The binder covers a patch of strands and loops on Protease I from Sphingomonadaceae, where charged side chains lie among prolines and a tryptophan, with a helix at the edge. The binder is a 125-residue nanobody. All structures here, and all verdicts on whether binding rises, falls or holds, are computed rather than measured.

Target sequence: MQTKVLIMASSGFEQDELFVPLERLRAAGCEVKLAAPSRDPIRATVLDDPGRWITPDLSIAEADAAEWDALLLPGGLINPDHLRTDAAAVALVRAFLKGDKAVGAICHGPWLLIEADGVRGRQVTGWRSIRTDLRNAGGMFSDGPVVRDGKLVTAVGPQDSAAFADALLAAAKESLTFPA

Starting nanobody: QVQLQESGGGLVQAGGSLRLSCTTSGFTDDNDFDSWFRQAPGEEREFVGEIKLKDGETRYADSVKGRFTISRDNAKNTFYLQMNSLKTEDTAVYYCAREGVKRLPGRTYYGLIPWGQGTQVTVSS

The predicted pose of the binder on its target:
Amino acid sequence: MQTKVLIMASSGFEQDELFVPLERLRAAGCEVKLAAPSRDPIRATVLDDPGRWITPDLSIAEADAAEWDALLLPGGLINPDHLRTDAAAVALVRAFLKGDKAVGAICHGPWLLIEADGVRGRQVTGWRSIRTDLRNAGGMFSDGPVVRDGKLVTAVGPQDSAAFADALLAAAKESLTFPA
Amino acid sequence: QVQLQESGGGLVQAGGSLRLSCTTSGFTDDNDFDSWFRQAPGEEREFVGEIKLKDGETRYADSVKGRFTISRDNAKNTFYLQMNSLKTEDTAVYYCAREGVKRLPGRTYYGLIPWGQGTQVTVSS
């Protein structure tokens, strides 16, 4: 059974937080696709500098959470700042959370979890500058580098991208088990 | 508000050359990029290459490296795509863009890039 992972991003995503997981998950046998606000190309950042371009596979409006096993939310500064104000993007995050799908967010990507009210009562991490945001949203902030709470995976920054991807894949492969 | 107009498209035989032009107007920031994108029939729009206004540094998609060259004439607010050694897979509508890289968050979102009409390049075998 091939695991299907959707990455959601806009321009301004941190380069390694998208490309490292993309390449790593594909090497592990996953189907990995990119959704963006439109089908037009989006551009990475490397900290403050412009980075690589990538063409999305679909728009956010075209995405159906039921078709995927996991949602991966890269950070950067501009990317999650933009998407957290995009109603379709926030709705997609909510759909993954309600569907008990694996959801991963790295760096500033957890801003999207905050907008979706997805961190309340959960162990989470993120970029150091959003610690108070996560706590104010009801999250229990932990030091990273990668924090897993059930099917929710959060990570600190671009240096953690590989471990972040591995943890998300592990979460996506776990079946929900109820005690008898 | 940035406005862009592409020109110079046409029909060319494989192995040939063609030069596209893009005239730009509106606000200019040294951190901006003048960029070329293309869209082949049935495909999504893809990045071709760009030039940074500040220092003239260029970047190209792997599929066109060594064959395409971007240059800019600051006096005319015009930049160019010189396409050499053209292949049939270079057939596409070519679009120019001015990518504004603002230093403030939220100023460089690209989901609503105002694409022009483009200019058709057809490479025949």

Numbering runs sequentially along each chain, not by an antibody scheme, and mutations are always in the binder. At the start, the binder's framework residues F37, E44, R45, F47 and W115 cover target R39, D40, P41, W53 and T55. Binder F33, E50, R59 and E99 gather around target R43, while Y109 and Y110 in CDR3 reach target I78 and S11.

Does predicted binding survive E57S+Y110F+I113S intact?

Result: Yes, and it improves. Without its hydroxyl, the ring at 110 leaves target S11 and settles against target T45 and I78, plausibly better company for a nonpolar side chain. Binder L112 also gains contact with target W53. Positions 57 in CDR2 and 113 in CDR3 have no lasting contacts before or after, but the credit cannot be divided among the mutations. This mutant becomes the running best.

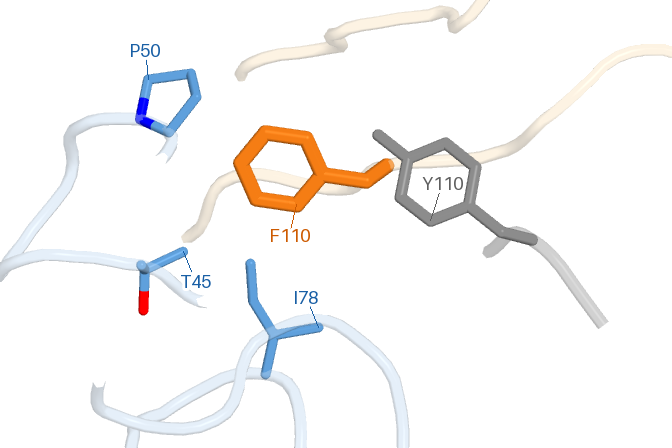
Y110F near target T45, P50 and I78, with the old binder laid onto the new pose, the old side chain gray, the new one orange and target residues blue. Here and below, any dashes link polar atoms that lie close in one sampled model; the text counts only contacts that most of the models share.

After F33N, is the binder expected to attach better than before?

Result: No, it is predicted to attach far less well. F33 in CDR1 rests against target P50, a typical pairing of an aromatic ring with proline. With small, polar asparagine there, the binder cannot be placed reliably, which suggests that the ring helps seat it.

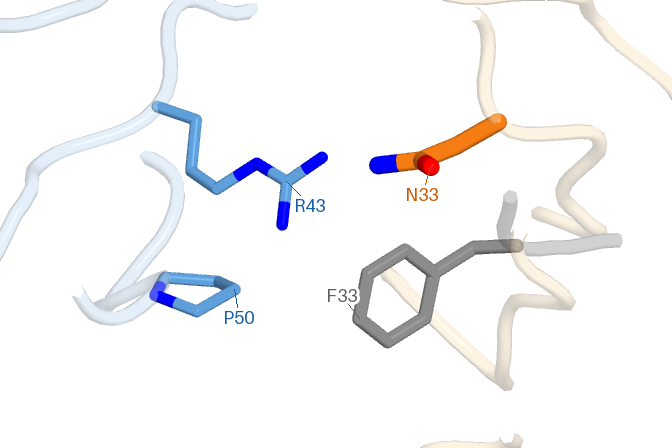
F33N beside target R43 and P50.

Would F33V count as an affinity-maturing change in the model?

Result: No, it sharply erodes predicted affinity. Valine loses the contact with target P50 and only grazes target R43, although binder E99 now lies against that arginine. Being hydrophobic is apparently not enough without the reach or flat face of the ring.

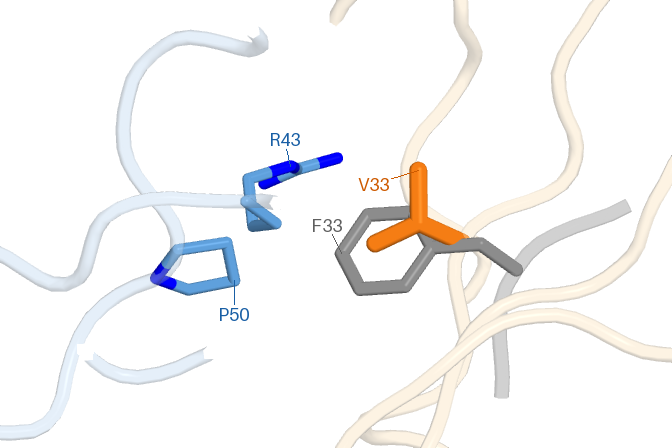
F33V beside target R43 and P50.

Is F33Y+R59G+R103E something I'd regret ordering?

Result: Probably; predicted binding gets worse. Tyrosine keeps the contact with target P50. Glycine at 59 in CDR2 gives up the arginine's packing and backbone hydrogen bond with target G51. At 103 in CDR3, glutamate loses a salt bridge to target D48, whose charge it shares. Either loss could matter, and removing a positive charge near target R43 does not rescue the combination.

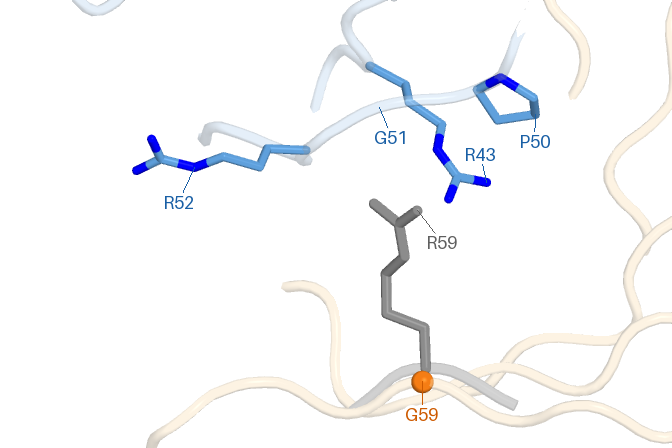
R59G with target R43, P50, G51 and R52.

Does P105L improve or worsen computed binding?

Result: It improves it. Neither proline nor leucine at this CDR3 position keeps in touch with the target, so the contacts do not explain the gain. Releasing proline's backbone constraint may let the loop settle differently. P105L joins the running best.

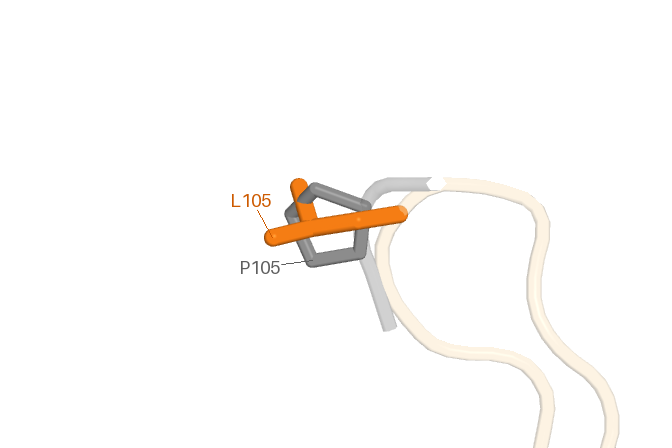
P105L, with no target residue close enough to draw.

True or false: F33I+E50Q+Y109L and the running best are predicted to bind about equally?

Result: False; the mutant is predicted to bind far worse. E50 in CDR2 forms a salt bridge with target R43 and a hydrogen bond to target W53, whereas neutral glutamine offers only a hydrogen bond to the arginine. I33 still meets target P50, and L109 brushes target I78 as the tyrosine does. Binder R59 trades packing on target G51 for a backbone hydrogen bond. The lost charge and the lost ring at 33 are both plausible causes.

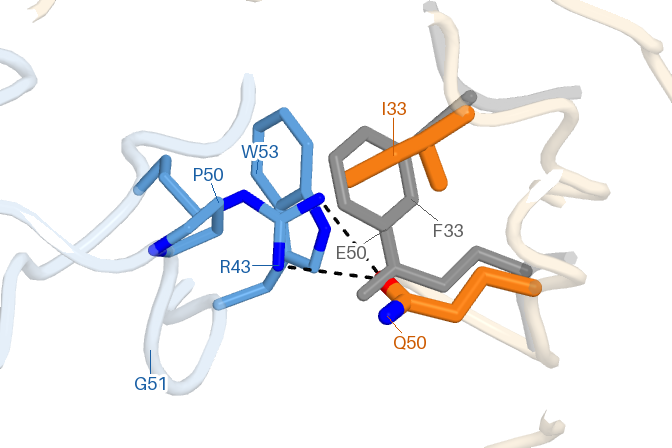
E50Q and F33I with target R43, P50, G51 and W53.

Does modelled binding come through F33W+E99L+F110E intact?

Result: No, it weakens. W33 lies against target R43 as well as P50. L99 in CDR3 contacts target R43 and W53 but loses the salt bridge to the arginine. E110 forms its own bridge there and touches target S11 and I78, giving up the ring's packing on target T45 and P50. In the framework, E44 and R45 lose their salt bridges to target R39 and D40. No single mutation can be blamed.

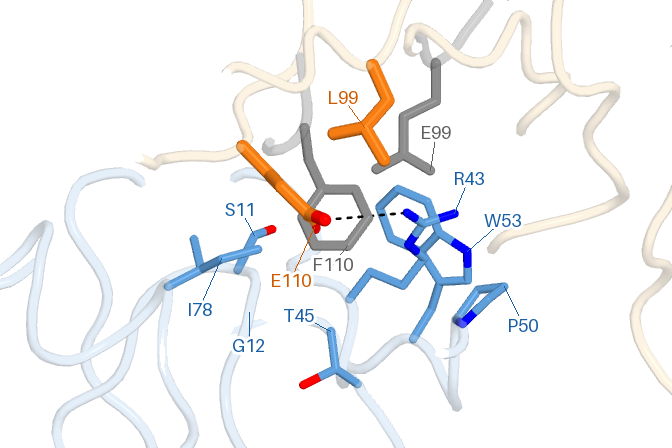
F110E and E99L with target S11, R43, T45, P50, W53 and I78.

Could you say whether R59L+R103E+T108N makes the binder attach better in the model?

Result: No, it is predicted to attach far less well. L59 only skims target R43 and G51, and E103 loses the hydrogen bond to the backbone of target D48. In CDR3, N108 keeps threonine's hydrogen bond to that backbone but not its contact with target I78. The interface seems to thin in several places at once.

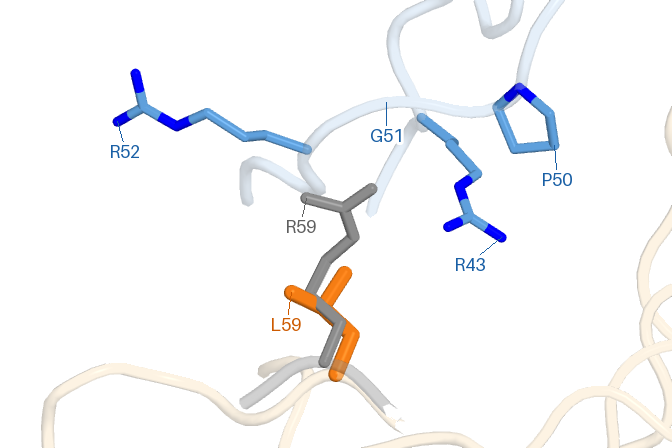
R59L with target R43, P50, G51 and R52.

Would G106R+R107M+Y109I be expected to mature affinity?

Result: No, predicted affinity falls steeply. In the running best, R107 forms a salt bridge with target D81, while G106 and Y109 lightly touch target D48 and I78. The mutant has no dependable pose, so its contacts cannot be read. Replacing a flexible glycine with bulky arginine may disturb CDR3, but the other mutations could also contribute.

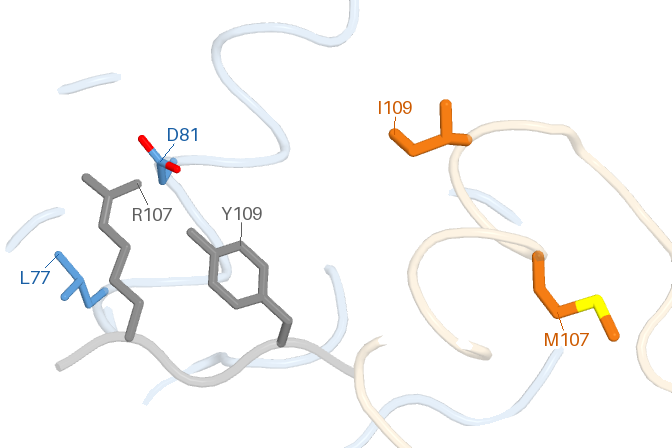
Y109I and R107M near target L77 and D81, with the mutant laid onto the earlier design's pose.

Would I regret ordering R103K?

Result: Not really; predicted binding is about the same. Lysine stays positive but loses the hydrogen bond to the backbone of target D48 and finds no stable replacement. That bond appears dispensable, and the running best keeps R103.

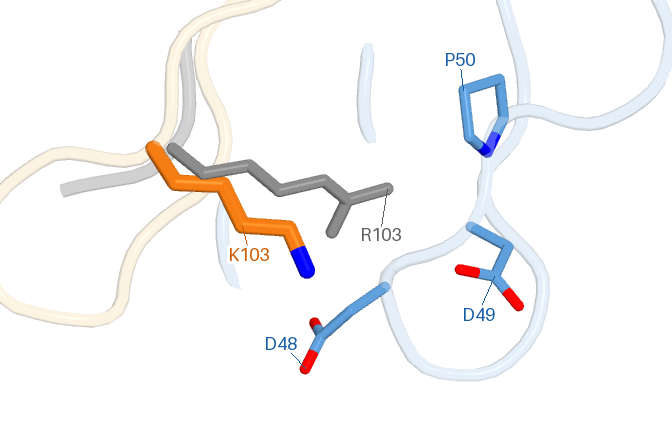
R103K near target D48, D49 and P50.

Can you tell me whether E99D improves or worsens predicted binding?

Result: Neither; it looks neutral. The shorter acid still bridges to target R43 and rests on target W53. Binder F33, R45 and R59 add contacts with target R43, P41 and G51, respectively, without apparent benefit. The mutation is not carried forward.

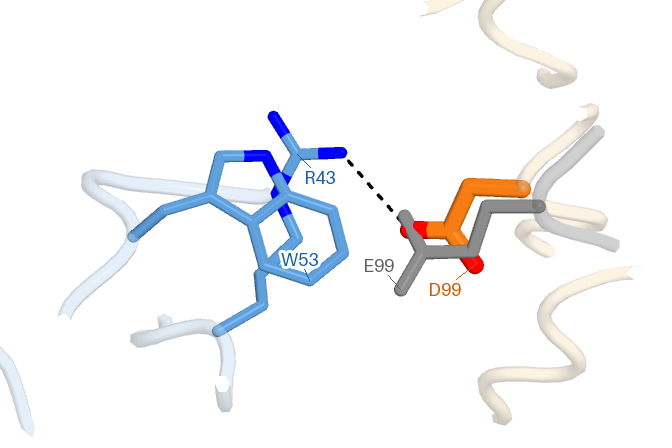
E99D with target R43 and W53.

Claim: E50I and the running best bind about equally in the model. True or false?

Result: False; the mutant is predicted to bind far worse. Isoleucine can supply neither the salt bridge to target R43 nor the hydrogen bond to target W53, and no trustworthy pose emerges. This lone mutation shows that E50 matters, probably as the arginine's charged partner.

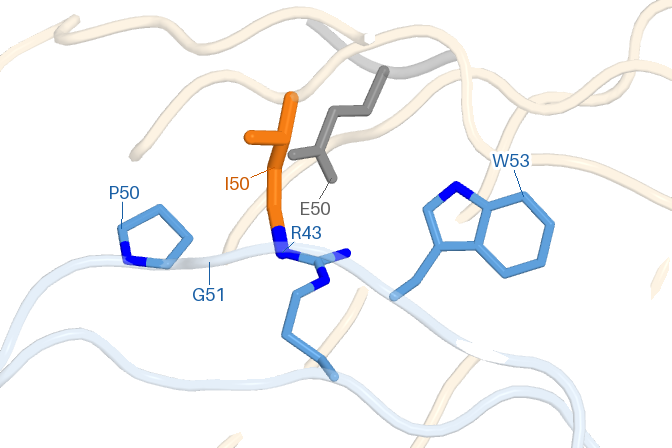
E50I with target R43, P50, G51 and W53.

Does computed binding survive F33Y+R59W+R103K?

Result: No, it weakens greatly. Y33 stays on target P50, where binder V101 joins it, and K103 grazes target D48. W59 loses the arginine's contact with target G51 and holds nothing else. Since R103K alone is neutral, suspicion falls on R59W, although F33Y is not cleared.

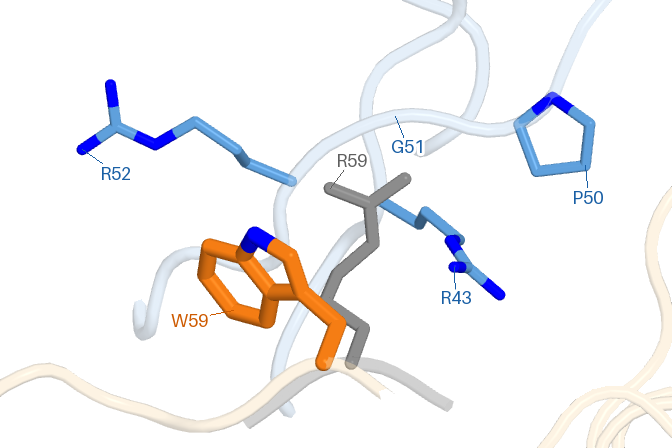
R59W with target R43, P50, G51 and R52.

After E99L+R107G+T108L, is the binder predicted to attach better?

Result: Yes, it attaches better in the model. L108 exchanges threonine's hydrogen bond to target D48 and contact with target I78 for packing across target T45, D48, D49 and P50. L99 lies against target R43 and W53 without a salt bridge. G107 gives up the bridge to target D81 and just brushes target L77 and I78. Binder Y109 takes over from F110 on target I78, and L112 leaves target W53. The new packing may outweigh the lost polar contacts, though E99L also appears in a weaker mutant and its own effect is unknown. All three mutations enter the running best.

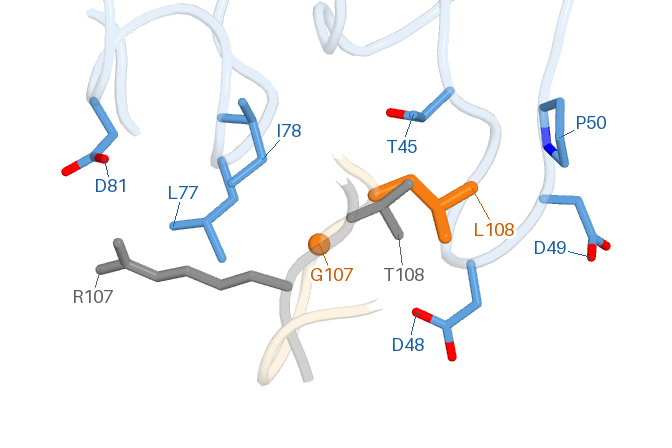
T108L and R107G with target T45, D48, D49, P50, L77, I78 and D81.

Would G111K be considered affinity-maturing in the model?

Result: Yes, predicted affinity rises. Neither residue at this CDR3 position makes a persistent target contact. Elsewhere, binder R103 gains a salt bridge with target D48 and Y109 comes off target I78, so the effect may be indirect, through the shape of the loop. G111K is carried forward.

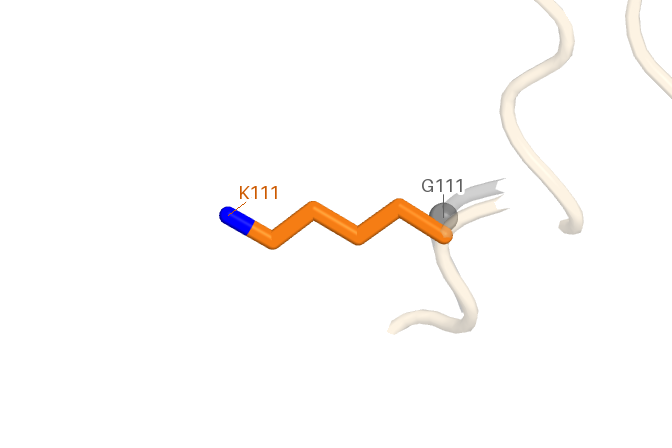
G111K, with no target residue close enough to draw.

Is R59K+G106D+L112G an order I'd regret?

Result: Probably; predicted binding gets much worse. K59 keeps the charge but loses both the packing and the hydrogen bond at target G51. D106 loses glycine's light touch on target D48 and L77, perhaps repelled by the acid, and G112 has no side chain to lay on target W53, which L112 contacts again in the running best. The pose shifts: binder F33 and L99 come off target R43, and R103 loses its hydrogen bond to target D48.

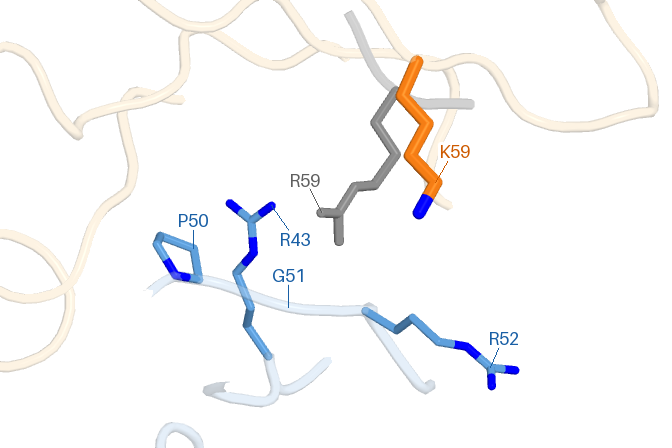
R59K with target R43, P50, G51 and R52.

The best design overall is E57S+E99L+P105L+R107G+T108L+Y110F+G111K+I113S. It is predicted to bind far better than the start, with a confidently modelled interface.

Final sequence: QVQLQESGGGLVQAGGSLRLSCTTSGFTDDNDFDSWFRQAPGEEREFVGEIKLKDGSTRYADSVKGRFTISRDNAKNTFYLQMNSLKTEDTAVYYCARLGVKRLLGGLYFKLSPWGQGTQVTVSS

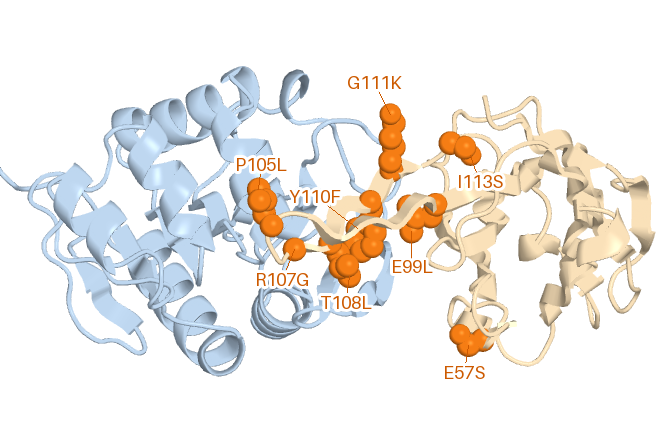
The whole final complex, with the target pale blue, the binder pale orange and side chains that differ from the start as orange spheres.

What does this target want from a binder?

The predictions favor phenylalanine at 33 against target P50 and R43, and glutamate at 50 paired with that arginine. Single mutations support both choices. Arginine at 59 on target G51 also seems preferred despite the nearby positive charge: every mutant replacing it fares worse, though each carries other mutations. In the framework, whose interface residues are never varied, F37 and F47 cover target W53, E44 pairs with target R39, and R45 and W115 meet target D40.

In CDR3, the favored design places nonpolar L108 and F110 over target T45 and P50, L112 on target W53, and a positive residue at 103 beside target D48. Position 99 accepts either acid, or leucine in suitable company. L105 and K111 help without direct contacts, so residues off the interface deserve attention too.

The predictions argue against small side chains at 33 and against removing the charge at 50. Less certainly, they discourage replacing R59 or putting acids at 103 and 106, near target D48.